# Mutating a nanobody against a Leeuwenhoekiella HPt domain

The nanobody covered a mostly helical surface of an HPt domain-containing protein from Leeuwenhoekiella. Aromatic and aliphatic side chains lay across this face, with acidic residues, lysines and histidines around them.

Target sequence: MNSPNLNYVDDLAGDDEKFRSQFIAILKKELPLEIELYRRYMEQEHWKSAAESVHKMKHKLGIAGMDEAYEIAILYEEELKTGAKTSQIAFERELNRLSDFVNDL

Starting nanobody (VHH): QVQLVESGGGLVQPGGSLRLSCVASGFLSVDDFVNWFRQAPGKEREFVAGVDNKLGFWYYADSVKGRFTVSRDDAKNTVYLQMNSLKPEDTGVYYCKRTKRKRKSSLWGQGTQVTVSS

Predicted complex (target, then binder):
Amino acid sequence: MNSPNLNYVDDLAGDDEKFRSQFIAILKKELPLEIELYRRYMEQEHWKSAAESVHKMKHKLGIAGMDEAYEIAILYEEELKTGAKTSQIAFERELNRLSDFVNDL
Amino acid sequence: QVQLVESGGGLVQPGGSLRLSCVASGFLSVDDFVNWFRQAPGKEREFVAGVDNKLGFWYYADSVKGRFTVSRDDAKNTVYLQMNSLKPEDTGVYYCKRTKRKRKSSLWGQGTQVTVSS
């Protein structure tokens, strides 16, 4: 599994440190809210809403360069749309890695 | 040589809407970053909204989230910024910026003025 990194953010921002900091702040604000919604929808067995949360978090896995986790999220999102959750443990492991990375930025 | 030209700015009352266009005179790669920035009088330029066609997602500054929508039409080499529920705080010159991935080089448009005033 690729380690989380900021290569995407560095490419996006270039030498613009103000933009880089603002983009990182967006990630730090959005991800905890998306995780909270995801956990709530899973507890309520609202699978389609959980899939929507996975969709948003998938983008952040991509931003962090976690390419294999991104592919897991694609599969998991489709599973949830039908009420399946075969990939749940694998996805949530990667989500914890992403969350730890973003919290330490 | 590639150039970016913004258009669609103007004077609008609070609560109004405007749609900005950023037209590239050359090829826009799917891999290129295209972002909207703005600069209010006496302030530094700040990020507004962006789109990444490679990953297929859109991102916004908190101050505009829910009110602005960015979109990209690669066939027309154009990026749009739909601005709804405009506020006086949205007043400024709006620029689009193209950044080539991995080279970190950027190209700015000349800007279009947006004024939100009663």

All structures and binding changes here came from a computer model's assessment of predicted interfaces, and none were measured. Residues are numbered sequentially along each chain, not by an antibody scheme. Each step made one nanobody mutation in the current lead, initially the starting sequence.

## Step 1: F57I

F57, in CDR2, rested against the target's H59 and I63. With isoleucine there, the design scored about the same, and the lead was unchanged. I57 kept both contacts, while the nanobody's Y59 shifted from target L12 toward L27 and I63. A branched aliphatic side chain could apparently stand in for the ring.

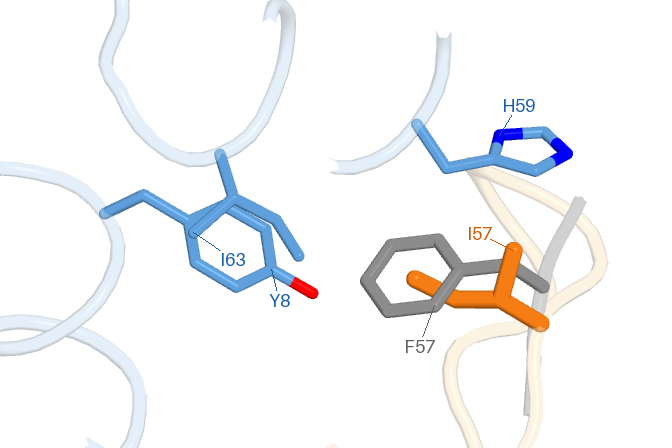
F57I beside target Y8, H59 and I63, with the old side chain in gray, the new one in orange and target residues in blue. Here and below, any dashes link polar atoms that lie close in one sampled model; only those that persist from model to model count as bonds in the text.

## Step 2: K102Y

K102, in CDR3, only grazed the target's D11. The predicted effect of tyrosine was neutral, so lysine stayed. Y102 was just as marginal a contact, although the neighboring R101 gained a salt bridge to D11. This side chain probably contributed little either way.

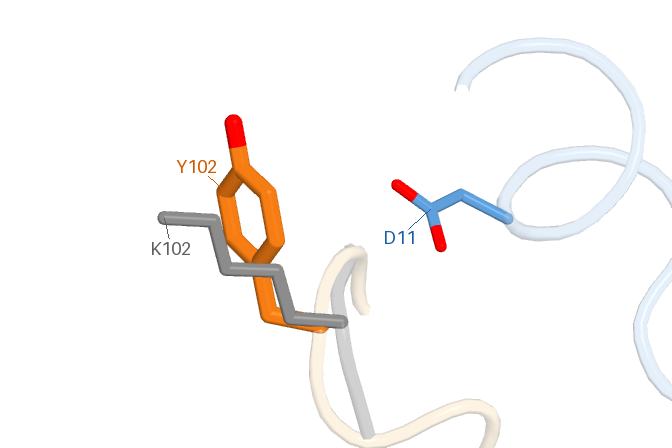
K102Y with target D11.

## Step 3: T99R

T99, also in CDR3, made only glancing contact with target D11 and L12. The arginine variant ranked higher and became the current lead.

R99 hydrogen-bonded to the backbone of D11 and lay against A13. The nanobody's R101 also formed a salt bridge with D11, and the backbone of K102 hydrogen-bonded to that same aspartate. Arginine's length and hydrogen-bond donors likely let it reach a backbone that threonine could not, helping to settle the loop around D11.

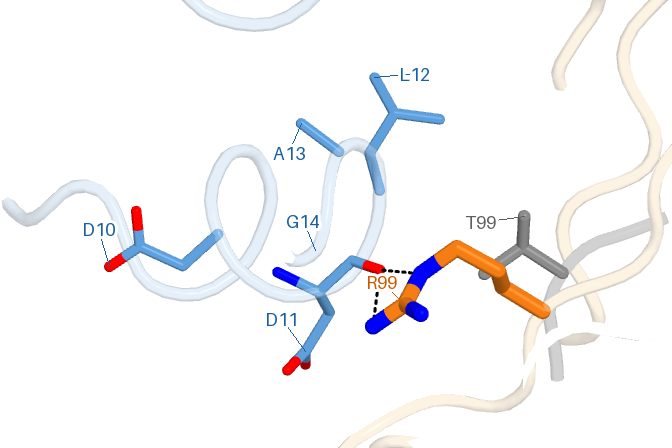
T99R with target D10, D11, L12, A13 and G14.

## Step 4: F33M

The ring of F33, in CDR1, sat against target Y8, D11 and L12. Methionine scored far below the current lead and was dropped. The model could not place this variant on the target reliably, so there were no contacts to interpret. A flexible chain may be a poor substitute for a flat, rigid ring here.

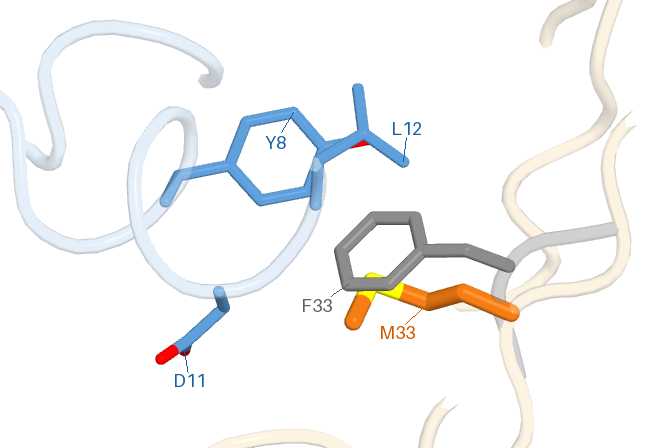
F33M with target Y8, D11 and L12.

## Step 5: F33P

Proline was next at the same position, replacing the ring that met target Y8, D11 and L12. This design was predicted to bind much more weakly, and F33 stayed.

P33 reached only L12. The nanobody's R99 traded A13 for L12, its L55 left G62, and its K102 lost the backbone hydrogen bond to D11. Proline was probably too small to fill the space, and it may also have constrained the backbone.

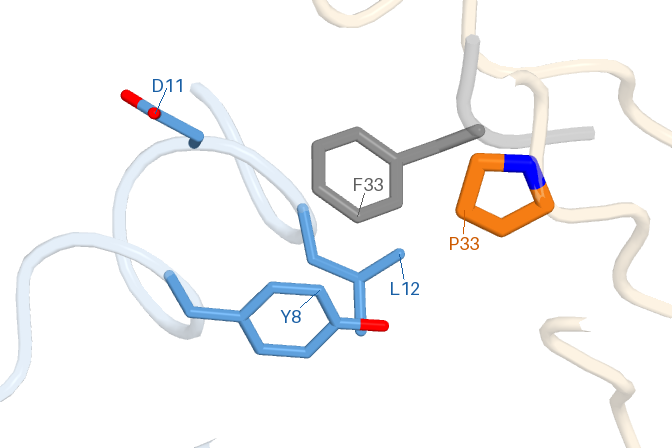
F33P with target Y8, D11 and L12.

## Step 6: F57M

In the current lead, F57 touched target F23 as well as H59 and I63. Its methionine replacement ranked lower and was not kept.

M57 held H59 and I63 but exchanged F23 for Y8. The nanobody's framework gained contacts with target K18, Q22 and I26, yet in CDR2, L55 lost G62 and I63, and G56 lost its backbone hydrogen bond to H59. Since isoleucine had been tolerated, the site may need a firmly shaped hydrophobe more than an aromatic one.

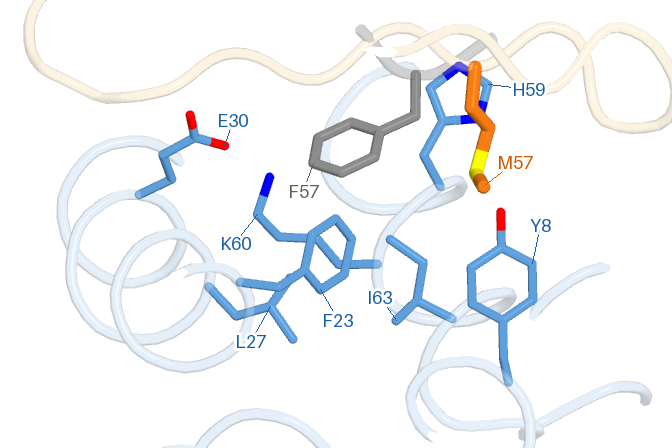
F57M with target Y8, F23, L27, E30, H59, K60 and I63.

## Step 7: R99S

Serine replaced R99, which had been hydrogen-bonded to the target's D11 backbone and in contact with A13. The predicted effect was strongly negative, and arginine was retained.

S99 merely brushed L12, and CDR2 lost contacts with target F23, H59 and I63. Like the original threonine, serine seemed too short to span the gap to the target backbone.

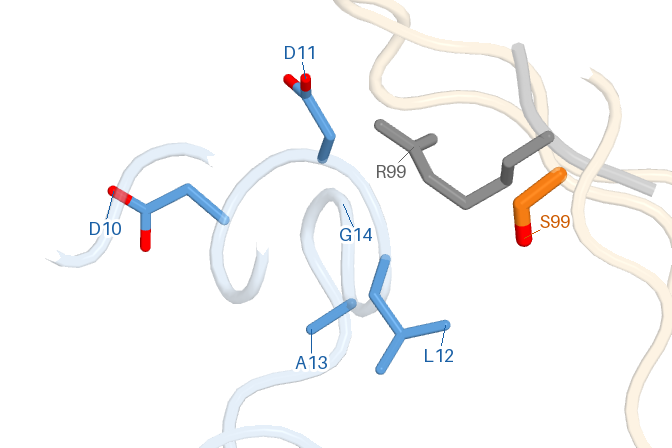
R99S with target D10, D11, L12, A13 and G14.

## Step 8: R101L

R101, in CDR3, lay along target D11 and formed a salt bridge with it. Leucine made the design a much poorer predicted binder, leaving the lead as it was. No trustworthy docking arrangement emerged. Losing the positive partner for D11 was a plausible cause, though there were no contacts to confirm it.

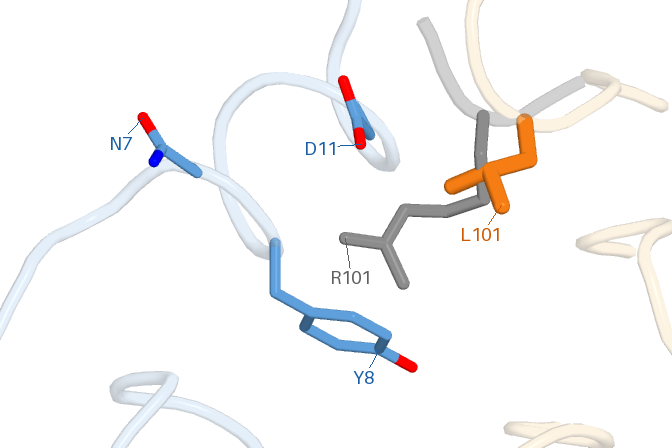
R101L with target N7, Y8 and D11.

## Step 9: G56E

G56, in CDR2, had no side chain to offer, but its backbone hydrogen-bonded to the target's H59. With glutamate, the design was predicted to bind more tightly, and it became the current lead, now carrying both T99R and G56E.

E56 formed a hydrogen bond with the target's H55. A carboxylate is a good acceptor for a histidine NH, and glutamate's length probably brought this additional polar partner within reach.

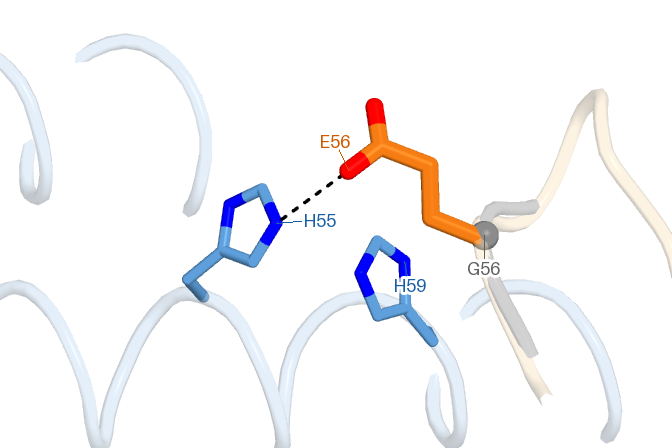
G56E with target H55 and H59.

## Step 10: L55F

The nanobody's L55, in CDR2, nestled among target Y8, G62, I63 and Y70, with its backbone hydrogen-bonded to H59. Phenylalanine ranked far lower, so leucine remained.

F55 kept all of those contacts, and the nanobody even added others with target Y8, G14 and K60. However, the hydrogen bonds from E56 to target H55 and from the K102 backbone to target D11 disappeared. The larger ring may have shifted the nanobody enough to break them, a cost that extra touching did not appear to repay.

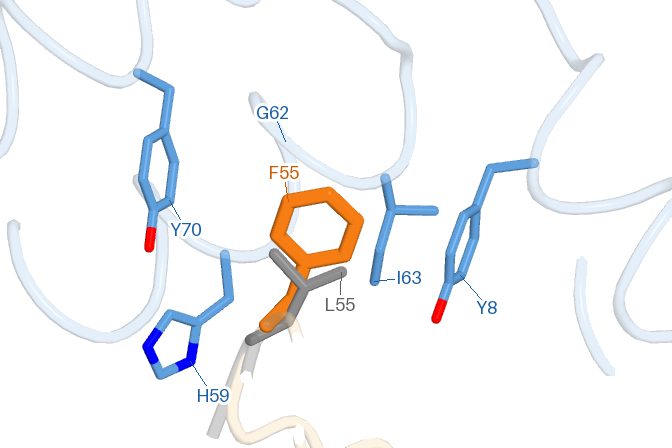
L55F with target Y8, H59, G62, I63 and Y70.

## Step 11: L28I

L28, in CDR1, had no consistent contact with the target. Isoleucine scored level with the current lead and was not adopted. I28 also stayed off the interface, and although the nanobody's N35 lost touch with target F19, that had no evident cost. A conservative swap away from the target seemingly had little to affect.

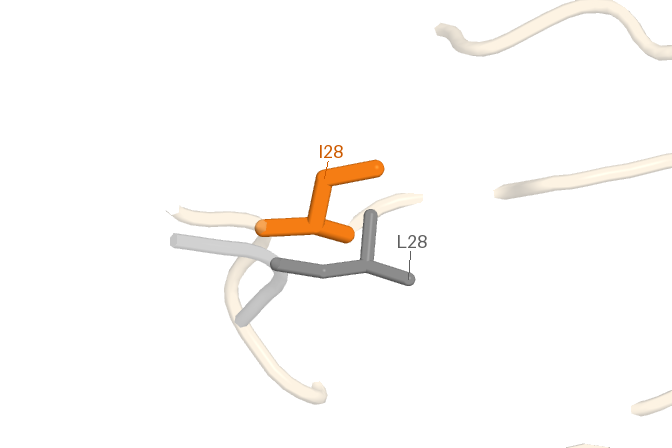
L28I, with no target residue near enough to be drawn.

## Step 12: F33Y

This mutation added a hydroxyl to the CDR1 ring that contacted target Y8, D11 and L12. The result was a poorer predicted binder, and phenylalanine was kept.

Y33 preserved those contacts and added a hydrogen bond to D11. Meanwhile, the nanobody's L55, R99 and R101 lost their packing against target G62, A13 and D11, respectively. The hydroxyl may have crowded an already busy site. Still, the penalty was smaller than for methionine or proline, consistent with a preference for an aromatic ring.

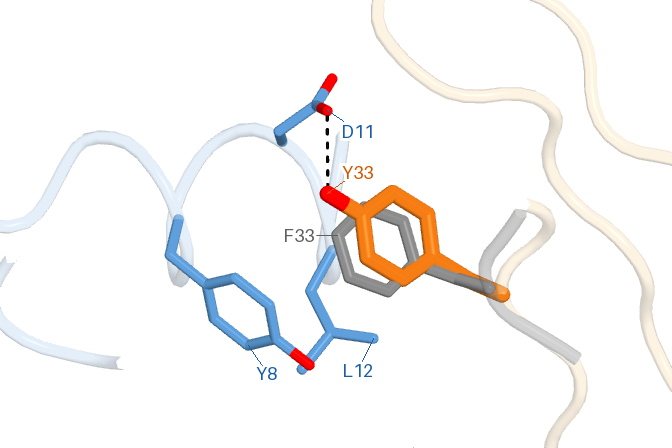
F33Y with target Y8, D11 and L12.

## Step 13: Y59M

The nanobody's Y59, in CDR2, leaned on the target's F19 and F23. Changing it to methionine had a large negative predicted effect, and the mutation was discarded.

M59 kept F23 but left F19 for I26 and L27. The framework picked up polar contacts with target K18 and Q22, while N35 lost F19, L55 lost I63, and E56 lost its hydrogen bond to target H55. The tyrosine ring had likely helped set the nanobody's position by bridging the phenylalanines.

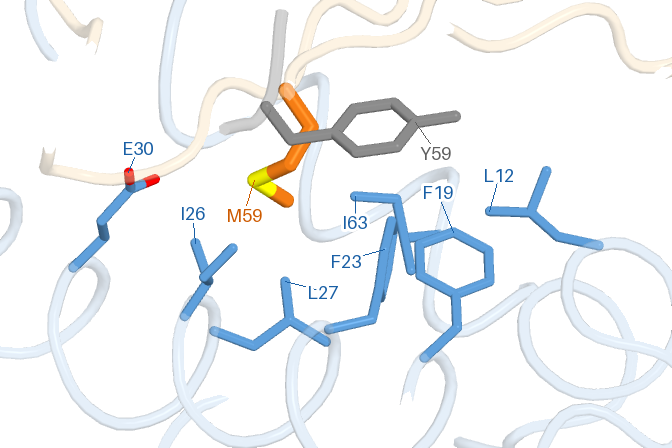
Y59M with target L12, F19, F23, I26, L27, E30 and I63.

## Step 14: R101Y

Tyrosine took the place of R101, the salt-bridge partner of target D11. The design scored below the current lead, which stayed in place.

Y101 hardly reached D11, and the nanobody's K102 lost its backbone hydrogen bond to that residue. Tyrosine cost less than leucine had, but neither could supply a positive charge, which suggested that the pairing with the aspartate mattered.

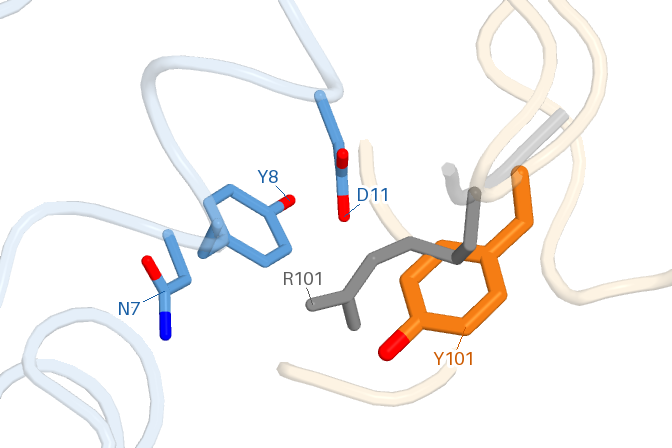
R101Y with target N7, Y8 and D11.

## Step 15: E56T

E56, hydrogen-bonded to the target's H55, was changed to threonine. The variant was predicted to bind far more weakly and was set aside.

T56 only skimmed target H59 and made no bond to H55. New contacts elsewhere, including a salt bridge from the nanobody's K97 to target D16, came with the loss of the K102 backbone bond to D11. Threonine is polar, but it was probably too short to do glutamate's job.

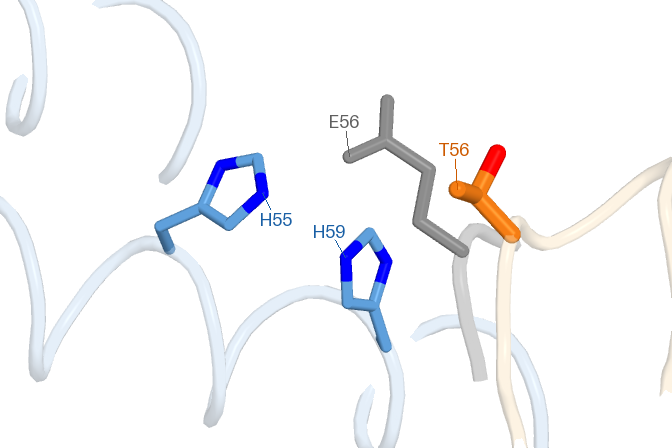
E56T with target H55 and H59.

## Step 16: E56L

Leucine was then tried in place of E56 and its hydrogen bond to target H55. It ranked far below the current lead, so glutamate stayed.

L56 made only faint contact with target H59. The nanobody's Y59 gained L12, but its K102 again lost the bond to D11. Taken with glycine and threonine, this suggested that position 56 benefited from an acceptor with enough reach, which bulk alone could not replace.

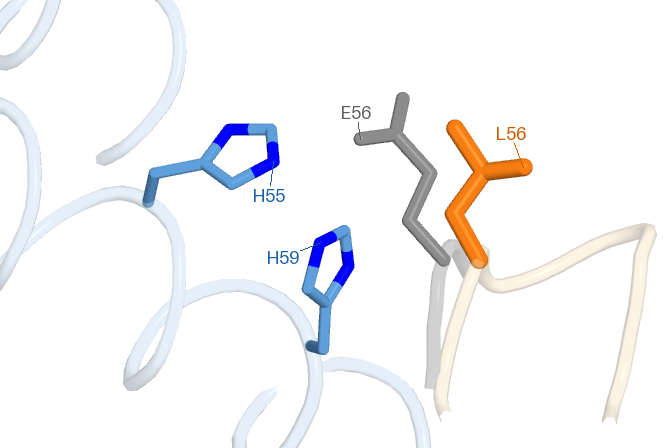
E56L with target H55 and H59.

## Step 17: Y59V

Valine replaced the nanobody's Y59, whose ring spanned target F19 and F23. This was a far poorer predicted binder, and tyrosine was retained.

V59 touched F23 and I26 but not F19. Contacts appeared elsewhere with target G14, D16 and Q22, while the nanobody's N35 lost F19, F57 lost F23, and E56 lost H55. The pattern resembled that of methionine, supporting the idea that a broad ring held this region in register.

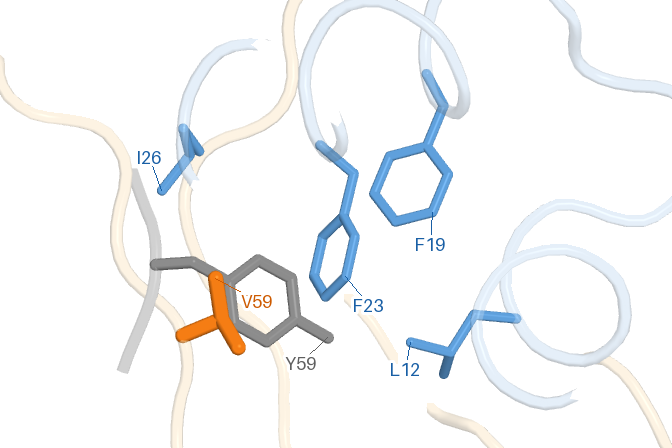
Y59V with target L12, F19, F23 and I26.

## Step 18: D52N

D52, in CDR2, hydrogen-bonded to the target's Y8. Asparagine, nearly identical in size but uncharged, scored far below the current lead and was not carried forward.

N52 had no lasting contact with the target. The nanobody's R101 took up a hydrogen bond and packing with Y8, and its Y59 moved from F19 to L12. A carboxylate accepts a hydrogen bond from a tyrosine hydroxyl more strongly than an amide does, which may explain why such a small change mattered.

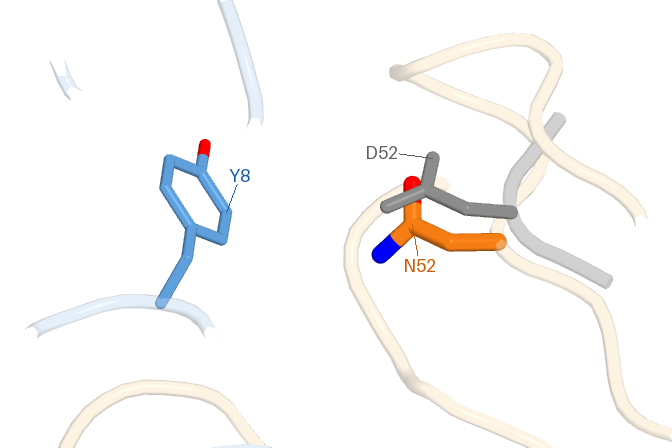
D52N with target Y8.

## What the predictions favor on this target

The best design was the lead from step 9, carrying T99R and G56E. It ranked far higher than the starting nanobody, and its interface was predicted with confidence.

Final nanobody: QVQLVESGGGLVQPGGSLRLSCVASGFLSVDDFVNWFRQAPGKEREFVAGVDNKLEFWYYADSVKGRFTVSRDDAKNTVYLQMNSLKPEDTGVYYCKRRKRKRKSSLWGQGTQVTVSS

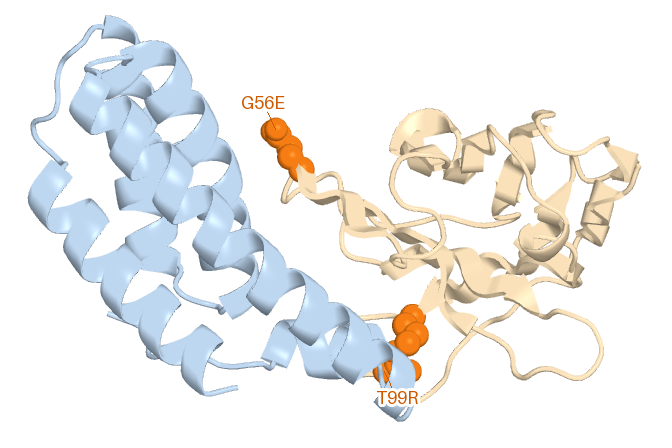
The whole final complex, with the target in pale blue, the nanobody in pale orange and the side chains that differ from the start as orange spheres.

On the target's hydrophobic surface, the predictions favor closely fitted side chains. That means phenylalanine at nanobody position 33 against Y8, D11 and L12, leucine at 55 among Y8, G62, I63 and Y70, and tyrosine at 59 across F19 and F23. Position 57 suits phenylalanine, and isoleucine was tolerated in the starting design. Framework contacts with target F19 and E30 were also present but went untested.

Around that surface, they favor polar partners with the right reach and charge: aspartate at 52 for target Y8, glutamate at 56 for target H55, and arginines at 99 and 101 for the backbone and side chain of target D11. Positions 28 and 102 were indifferent to the one substitution tried at each.

The predictions argue against methionine in place of the interface rings, extra bulk at 33 or 55, small side chains at 33, 59 or 99, and removing the charge at 52, 56 or 101. They also favor preserving the existing hydrogen bonds over collecting new contacts, since several variants touched additional target residues and still ranked lower.